# A nanobody against a helical site on bis(5'-nucleosyl)-tetraphosphatase

A protein surface that mixes charged side chains with aromatic rings is awkward to bind. Covering the rings can pay off, but any polar group buried alongside them loses its water and needs a new partner. This site poses that problem across several helices and neighboring loops of the symmetrical bis(5'-nucleosyl)-tetraphosphatase from Fusobacteriia.

Target sequence: MDKISRIKDKMRELLTLKRYNHTLGVEKVAIELAHHYGADINKVRKGALLHDCSKQFTLTRMHELCDCDETIKTYGHLGELLHGFAGSVYAREEFGITDEDILNSIRYHTIGRRGMSIVEKIIYVADAIEPSRTHEEVQTIRRLAYENIDEAIIHEVDRKMEFLIKKEAIIHPNTVDMRNWLLHNRKGEGINELEQRI

Starting nanobody (VHH): QVQLQESGGGLVQPGGSLRLSCAASGFTFSDYYMSWVRQAPGEGREWVSSITGSLLWTYYADSVKGRFTIARDNVKNTLYLLMDSLKSDDTAVYYCARPVPGPGMRRIGYWGQGTQVTVSS

Structure prediction before any mutation:
């Protein structure tokens, strides 16, 4: 049995049916975006299939996987912020995954980070736009995903931050850093980039 | 080698209908979003519509929304454009296109020879 089949079998075991179907939807979108942007298909498949692998773990189990991480020290009570970090460790230990693009696509899929690779960007966006998503902005983000992946990420992170602000929930610093990084890159294309090099 | 061959154009009266087809080969058709692009005499190229690979999400230029329908058959490797309520402004050569990797649905990488659509009373 190949590695993709083993990952799918394990995810079917670990995840609820709803989350497993979400995971398959993310893989399908990630493959299409990888073809569109010229990214590594096998990397995006593995990142997509594993991105939520720790989602059904208890908070205690997540802490066991991430016990030395600075994120645990600061945000260890918030499972939504931890499951990417715990999931990347699980992917390495359970499936022997050592590729940093794959691991970072799992680790940072919820909170983002500055300097995301194209693989990381694809997983971040595919998670937001997969076919089961029905929120009113999703069609706009789906169009942007093919038009300019950075703009899709900016639109999605704006949506997330508005939701988090309304819920008075914590926004991880990486999310803000990613947003600022992408906005800087947008403004740095063209005349501003030339002026900054002086 | 990517090959795209359009067909189905012709002369039609205003208000009429046409169905364009595009046969695709040389790549895994269902993995790529595909577009229709048109070029009227003396004009630049204008994006018309796009459809994603196996997810079949569709997008339309404002000038054709509600009148044109993009579709694909991933078994037959064929892209379609169903054109209803045709106007003289729709007169153009229509091209089937697969974009290059990168930003923008409207970037053209591979395209065919085109098929002429003429809307004339």

Numbering runs sequentially along each chain and follows no antibody scheme. All structures and binding outcomes here are in silico predictions from a model of the interface, not measurements. Each variant is built on the best design so far, called the reference, and compared with it. Mutations are always in the binder.

At the start, the binder's CDR1 lies against target His35, His36 and Tyr146. CDR2 hydrogen-bonds to target Glu32 and covers a patch that includes Ile129 and Pro131, while CDR3 makes backbone hydrogen bonds to target His36, Tyr146 and Glu147.

## The base and tip of CDR3

In terms of binding the target, Pro99Gln is predicted to make the binder inferior to the reference. Pro99, at the base of CDR3, only grazes target His36, whereas glutamine rests against the ring. The closer contact brings no benefit, perhaps because the loop loses the backbone restraint that proline provides.

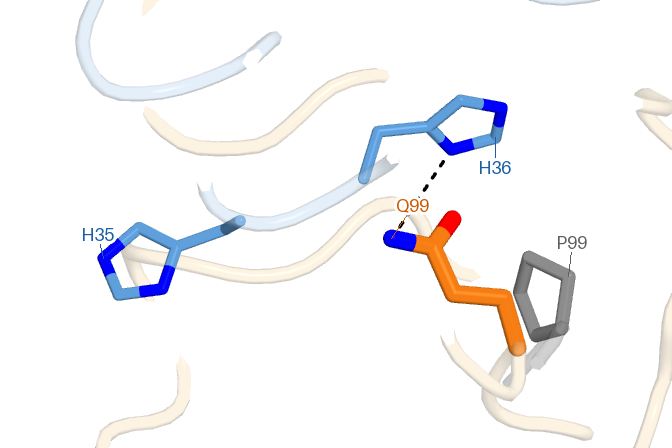
Pro99Gln near target His35 and His36, with the old side chain in gray, the new one in orange and target residues in blue. Throughout, dashed lines are the polar contacts of just the one model drawn; the text counts only contacts that most of the models share.

The next variant combines Thr52Val in CDR2 with Pro103Tyr and Gly104Ser in CDR3, and in the model it looks like a large step backward. In the reference, binder Thr52 lies against target Tyr146, binder Pro103 brushes target Tyr37, Tyr146 and Glu147, and binder Gly104 hydrogen-bonds to the backbone of the last two. The mutant cannot be placed reliably on the target, so its contacts offer no explanation and no single mutation can be blamed.

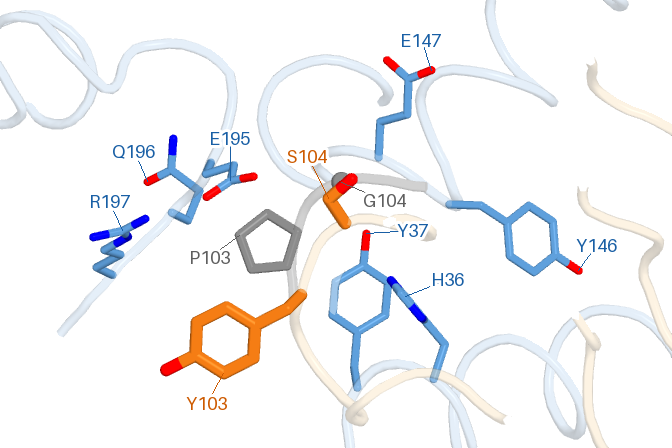
Pro103Tyr and Gly104Ser, with target residues including His36, Tyr37, Tyr146 and Glu147.

In the Gly104Asn variant, predicted binding is weaker than in the reference. Glycine's backbone hydrogen bonds to target Tyr146 and Glu147 disappear, and asparagine finds no lasting partner. Glycine allows close approaches and backbone angles that are difficult for other residues, and this turn may depend on that freedom.

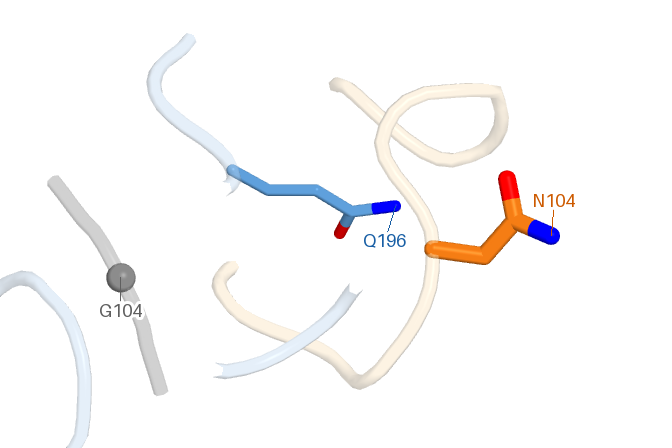
Gly104Asn with target Gln196, the old binder overlaid on the new pose.

Together, Asp31Pro in CDR1 and Val100Ile and Pro103Tyr in CDR3 are expected to make the binder far superior to the reference. Pro31 gives up aspartate's hydrogen bond to target His35 but stays against its ring. Binder Tyr103 rests on target Asn148 and Glu151, replacing proline's glancing contacts, while position 100 has no persistent partner before or after. The binder also shifts, bringing its Pro101 onto target His36. A stiffer CDR1 and a broader side chain at the CDR3 tip could both contribute, but this variant cannot separate them. All three mutations carry forward into the new reference.

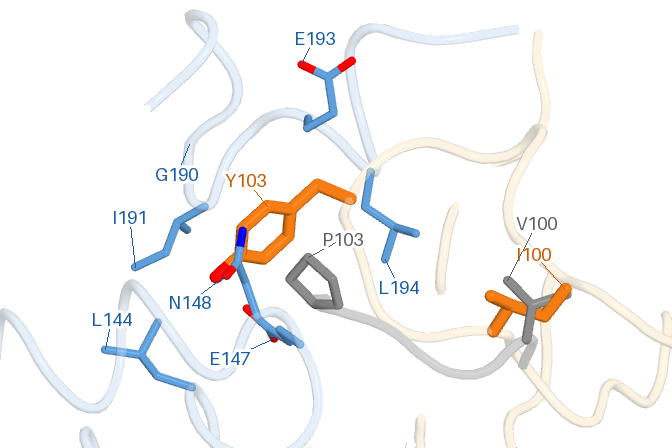
Pro103Tyr and Val100Ile, with target residues including Glu147, Asn148 and Ile191 and the old binder overlaid on the new pose.

The Pro99Ser mutant looks like a step backward in the prediction. Serine skims target His36 much as proline does, but the pose moves and binder Pro101 loses its contact with that histidine. As with glutamine, the likely cost is in the shape of the loop, which Pro99 may set for its neighbors.

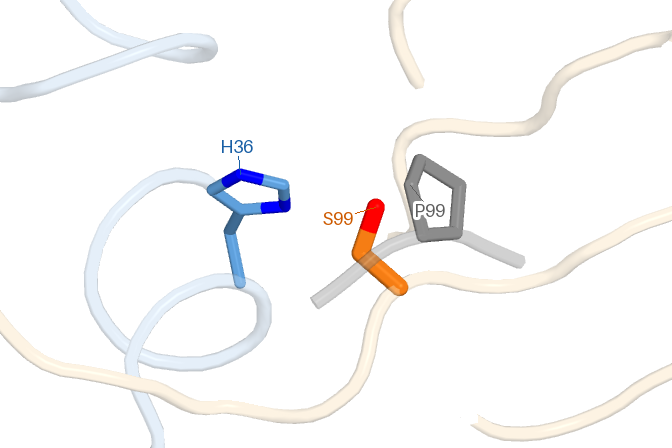
Pro99Ser beside target His36.

## The return strand of CDR3

In the Met105Ile variant, modelled binding is far weaker than in the reference. Met105 lay on target Tyr146 in the starting design but has no stable contact in the current reference. Isoleucine reaches target Glu189, yet the binder moves and its Pro101 leaves target His36 and Tyr37. A side chain branched close to the backbone may distort a loop that accommodates flexible methionine.

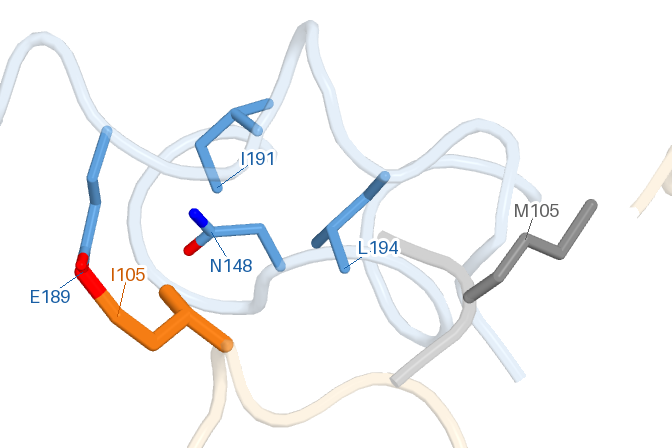
Met105Ile with target Asn148, Glu189, Ile191 and Leu194, the old binder superposed on the new pose.

For binding the target, Arg106Leu is predicted to make the binder superior to the reference. Arginine has no consistent partner, whereas leucine settles against target Tyr146 and Glu147. In the adjusted pose, the backbone of binder Gly104 also gains a hydrogen bond to target Asn148. A compact nonpolar side chain plausibly suits the tyrosine ring and the aliphatic part of the glutamate, and it is easier to bury than a charge. Leu106 joins the reference.

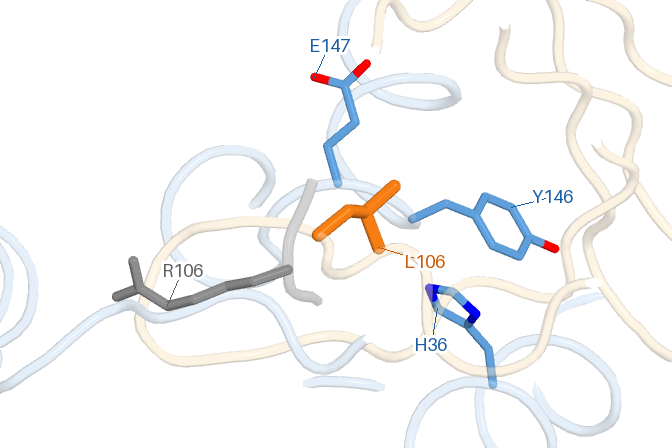
Arg106Leu with target His36, Tyr146 and Glu147, the old binder superposed on the new pose.

## CDR1 and its neighboring loops

The variant carrying Tyr33Leu, Pro99Leu and Ile100Tyr looks like a setback for predicted binding. Binder Tyr33 spans target His36 and Tyr146, while leucine reaches only Tyr146. Binder Leu99 and Tyr100 merely brush the histidine. As the pose changes, binder Trp57 gains contact with target Tyr146, but binder Gly104 loses its bond to target Asn148 and binder Leu106 leaves target Glu147. Either the shorter side chain at 33 or the loss of Pro99 could be responsible, and Tyr100 cannot be ruled out.

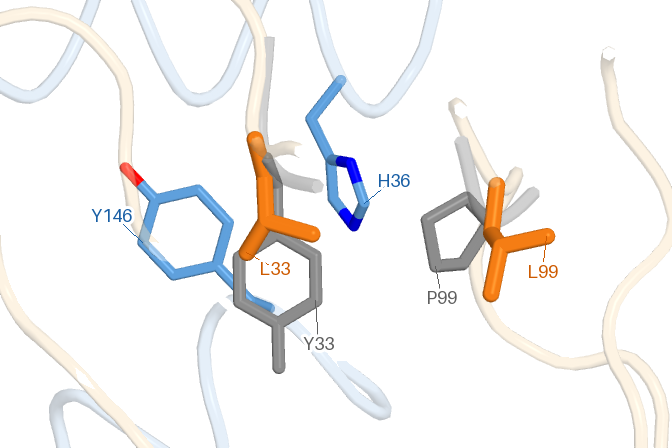
Tyr33Leu and Pro99Leu beside target His36 and Tyr146.

With Tyr33Phe, Pro101Leu and Arg107Lys, computed binding is far weaker than in the reference. Phenylalanine keeps both of tyrosine's partners. Binder Leu101 holds target Tyr37 but loses His36, and binder Lys107 grazes only target Glu193, where arginine also skimmed Leu194 and Glu195. The binder shifts so that its Gly104 bonds to the backbone of target Glu147 instead of Asn148, and its Met105 replaces Leu106 against that glutamate. Losing a proline may reshape CDR3, although the missing tyrosine hydroxyl and the lysine are not tested separately.

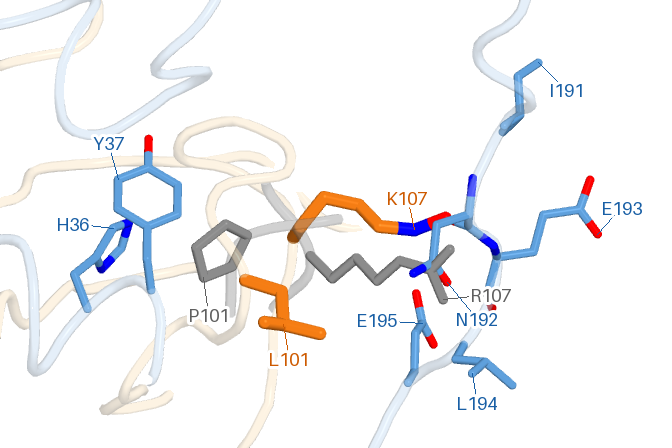
Arg107Lys and Pro101Leu, with target residues including His36, Tyr37, Glu193 and Glu195.

Ser30Thr is expected to leave the binder on par with the reference. Serine lightly touches target Glu32, and threonine has no regular contact, while a change in pose brings binder Ile108 against target Ile198. Position 30 appears peripheral enough to accept an extra methyl group. The reference keeps serine.

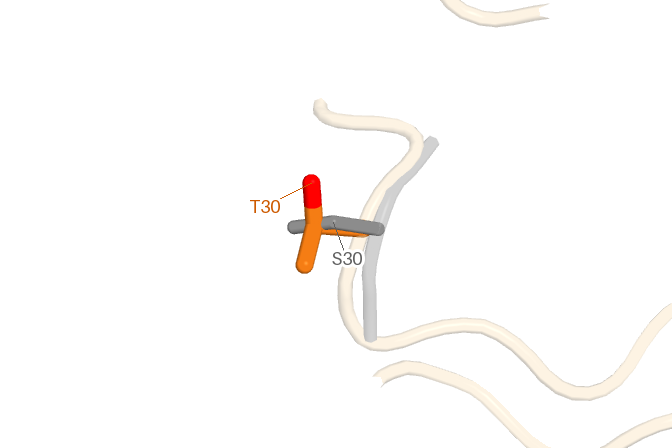
Ser30Thr, with no target residue near enough to be drawn.

The Tyr33Ala, Tyr103Gln and Leu106Arg mutant looks like a major step backward in the model. Ala33 no longer reaches target His36 or Tyr146. Binder Tyr103, which in this reference lies on target Ile191, gives way to a glutamine with no lasting contact, and binder Arg106 only skims target Glu147 and Ile198.

The displaced binder gains contacts through its Trp57, Tyr59 and Gly102, but its Pro101 leaves target His36 and Tyr37, and its Gly104 loses target Asn148. Removing three packing side chains at once probably explains the size of the loss. Only the preference for leucine over arginine at 106 has been isolated.

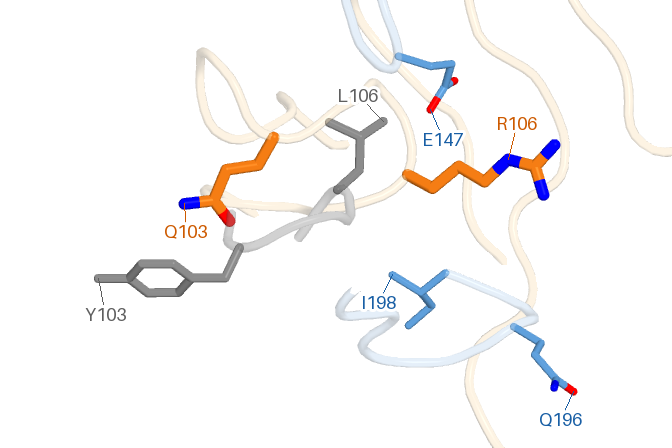
Leu106Arg and Tyr103Gln with target Glu147, Gln196 and Ile198, the old binder overlaid on the new pose.

## The flanks of the site

In the Ser54Tyr variant, binding is predicted to be about as strong as in the reference. This CDR2 position hydrogen-bonds to target Glu32 through its backbone, so the bond survives the exchange. Tyrosine adds packing against the same glutamate without evident benefit, perhaps because covering a charged group offsets the gain. Ser54 is retained.

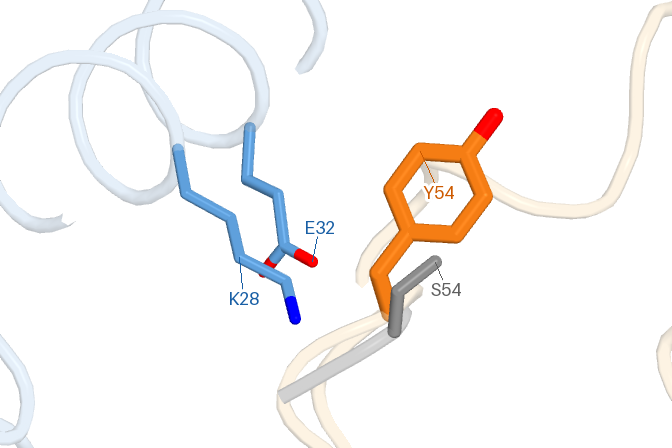
Ser54Tyr beside target Lys28 and Glu32.

In terms of predicted binding, Gly109Glu makes the binder far inferior to the reference. This glycine, near the end of CDR3, just touches target Gln196. Glutamate forms no stable contact, and the pose shifts. Repulsion from nearby target Glu195 or the loss of glycine's flexibility could be the cause, but the contacts do not settle it.

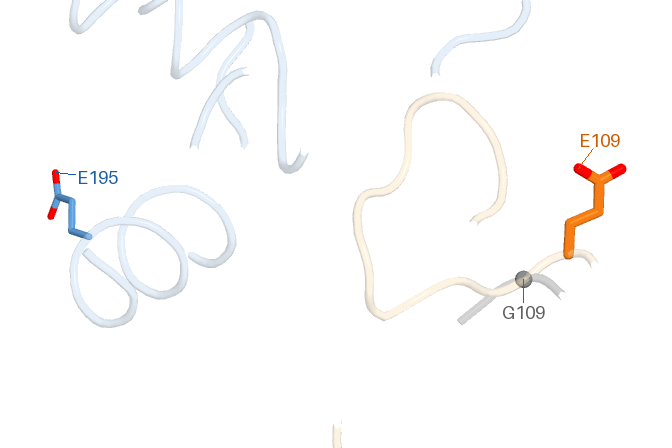
Gly109Glu near target Glu195.

## CDR1 at the target's histidine pair

The Pro31Asp mutant, which restores the starting residue, looks like a large step backward in computed binding. Aspartate lies against target His35 and regains its hydrogen bond. However, the binder moves: its Gly104 loses the bond to target Asn148, while its Trp47 and Leu106 meet target Ile198. This variant isolates one member of the earlier triple mutation and shows that Pro31 matters in the current background. Its restraint on CDR1 may be worth more than an added hydrogen bond.

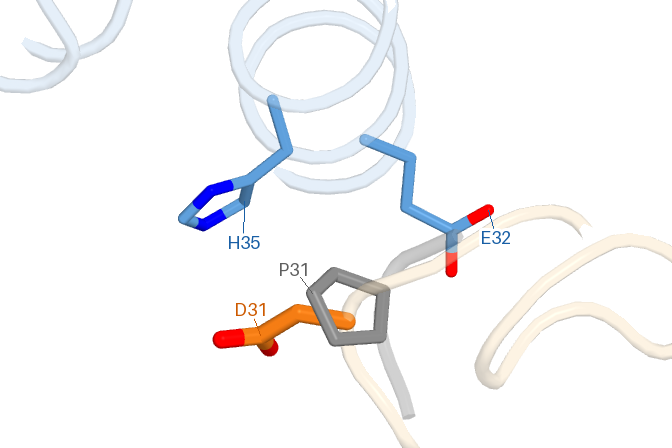
Pro31Asp beside target Glu32 and His35.

In the variant with Pro31Asp, Tyr33Glu and Tyr103Leu, the modelled hold on the target is far weaker than in the reference. Binder Asp31 only brushes target His35. Binder Glu33 hydrogen-bonds to target His36 but gives up tyrosine's packing, and binder Leu103 lies on target Tyr37 instead of Ile191. In the altered pose, the binder's Trp57 and Tyr59 gain contacts, while its Gly53, Pro101 and Gly104 lose theirs with target Glu32, His36 and Asn148, respectively. Since Pro31Asp is very costly alone, the share of the other two mutations is unknown.

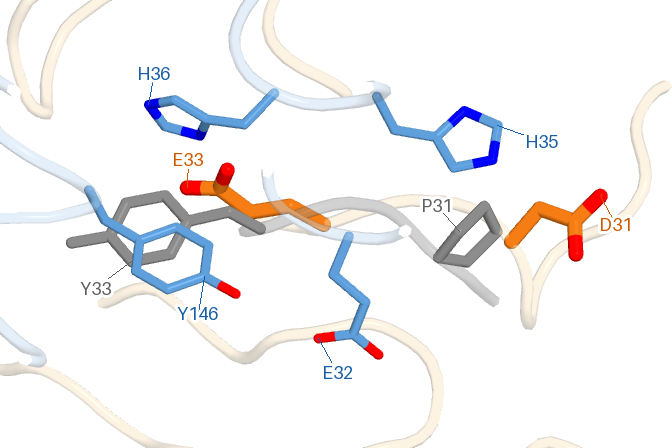
Tyr33Glu and Pro31Asp with target Glu32, His35, His36 and Tyr146.

## The interface as a whole

The best design carries Asp31Pro, Val100Ile, Pro103Tyr and Arg106Leu. It is predicted to bind far better than the starting nanobody, and its interface is modelled with confidence.

Final sequence: QVQLQESGGGLVQPGGSLRLSCAASGFTFSPYYMSWVRQAPGEGREWVSSITGSLLWTYYADSVKGRFTIARDNVKNTLYLLMDSLKSDDTAVYYCARPIPGYGMLRIGYWGQGTQVTVSS

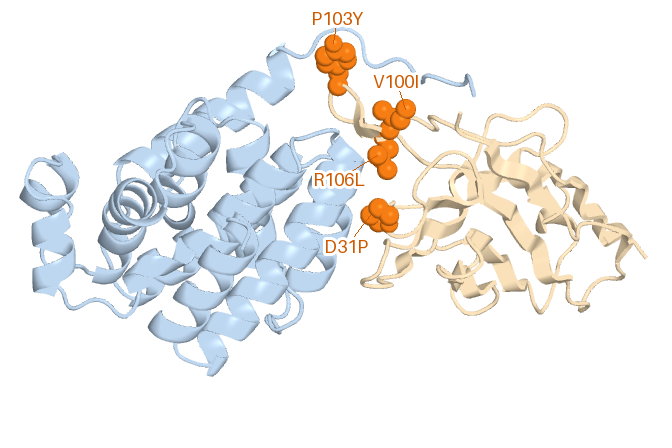
The final complex, with the target in pale blue, the binder in pale orange and side chains that differ from the start as orange spheres.

The predictions favor a binder that covers the target's histidines and tyrosines with rings and nonpolar side chains. Binder Pro31 and Tyr32 lie on target His35, binder Tyr33 bridges target His36 and Tyr146, binder Pro101 covers target His36 and Tyr37, and binder Leu106 meets target Tyr146 and Glu147. Single mutations support Pro31 and Leu106. The case for Tyr33, Pro101 and Tyr103, the last resting on target Ile191, comes only from combined mutations, and Ile100 has no demonstrated role.

Around this center, binder Gly53 and Ser54 offer backbone hydrogen bonds to target Glu32. Binder Leu55 covers target Lys28, Val29 and Glu32, and binder Trp57 and Tyr59 together cover target Ile129, Pro131, Arg142 and Arg143. The binder's framework Arg45 and CDR3 Tyr110 meet target Gln196 and Ile198, respectively. Of these binder positions only 54 is varied, and like position 30 it accepts the change tried without gaining from it.

The predictions also favor keeping the residues that appear to shape CDR3: proline at 99, glycine at 104 and 109, and methionine over isoleucine at 105. They argue against aspartate at 31, arginine at 106 and glutamate at 109, and against giving up a loop proline for an extra local contact.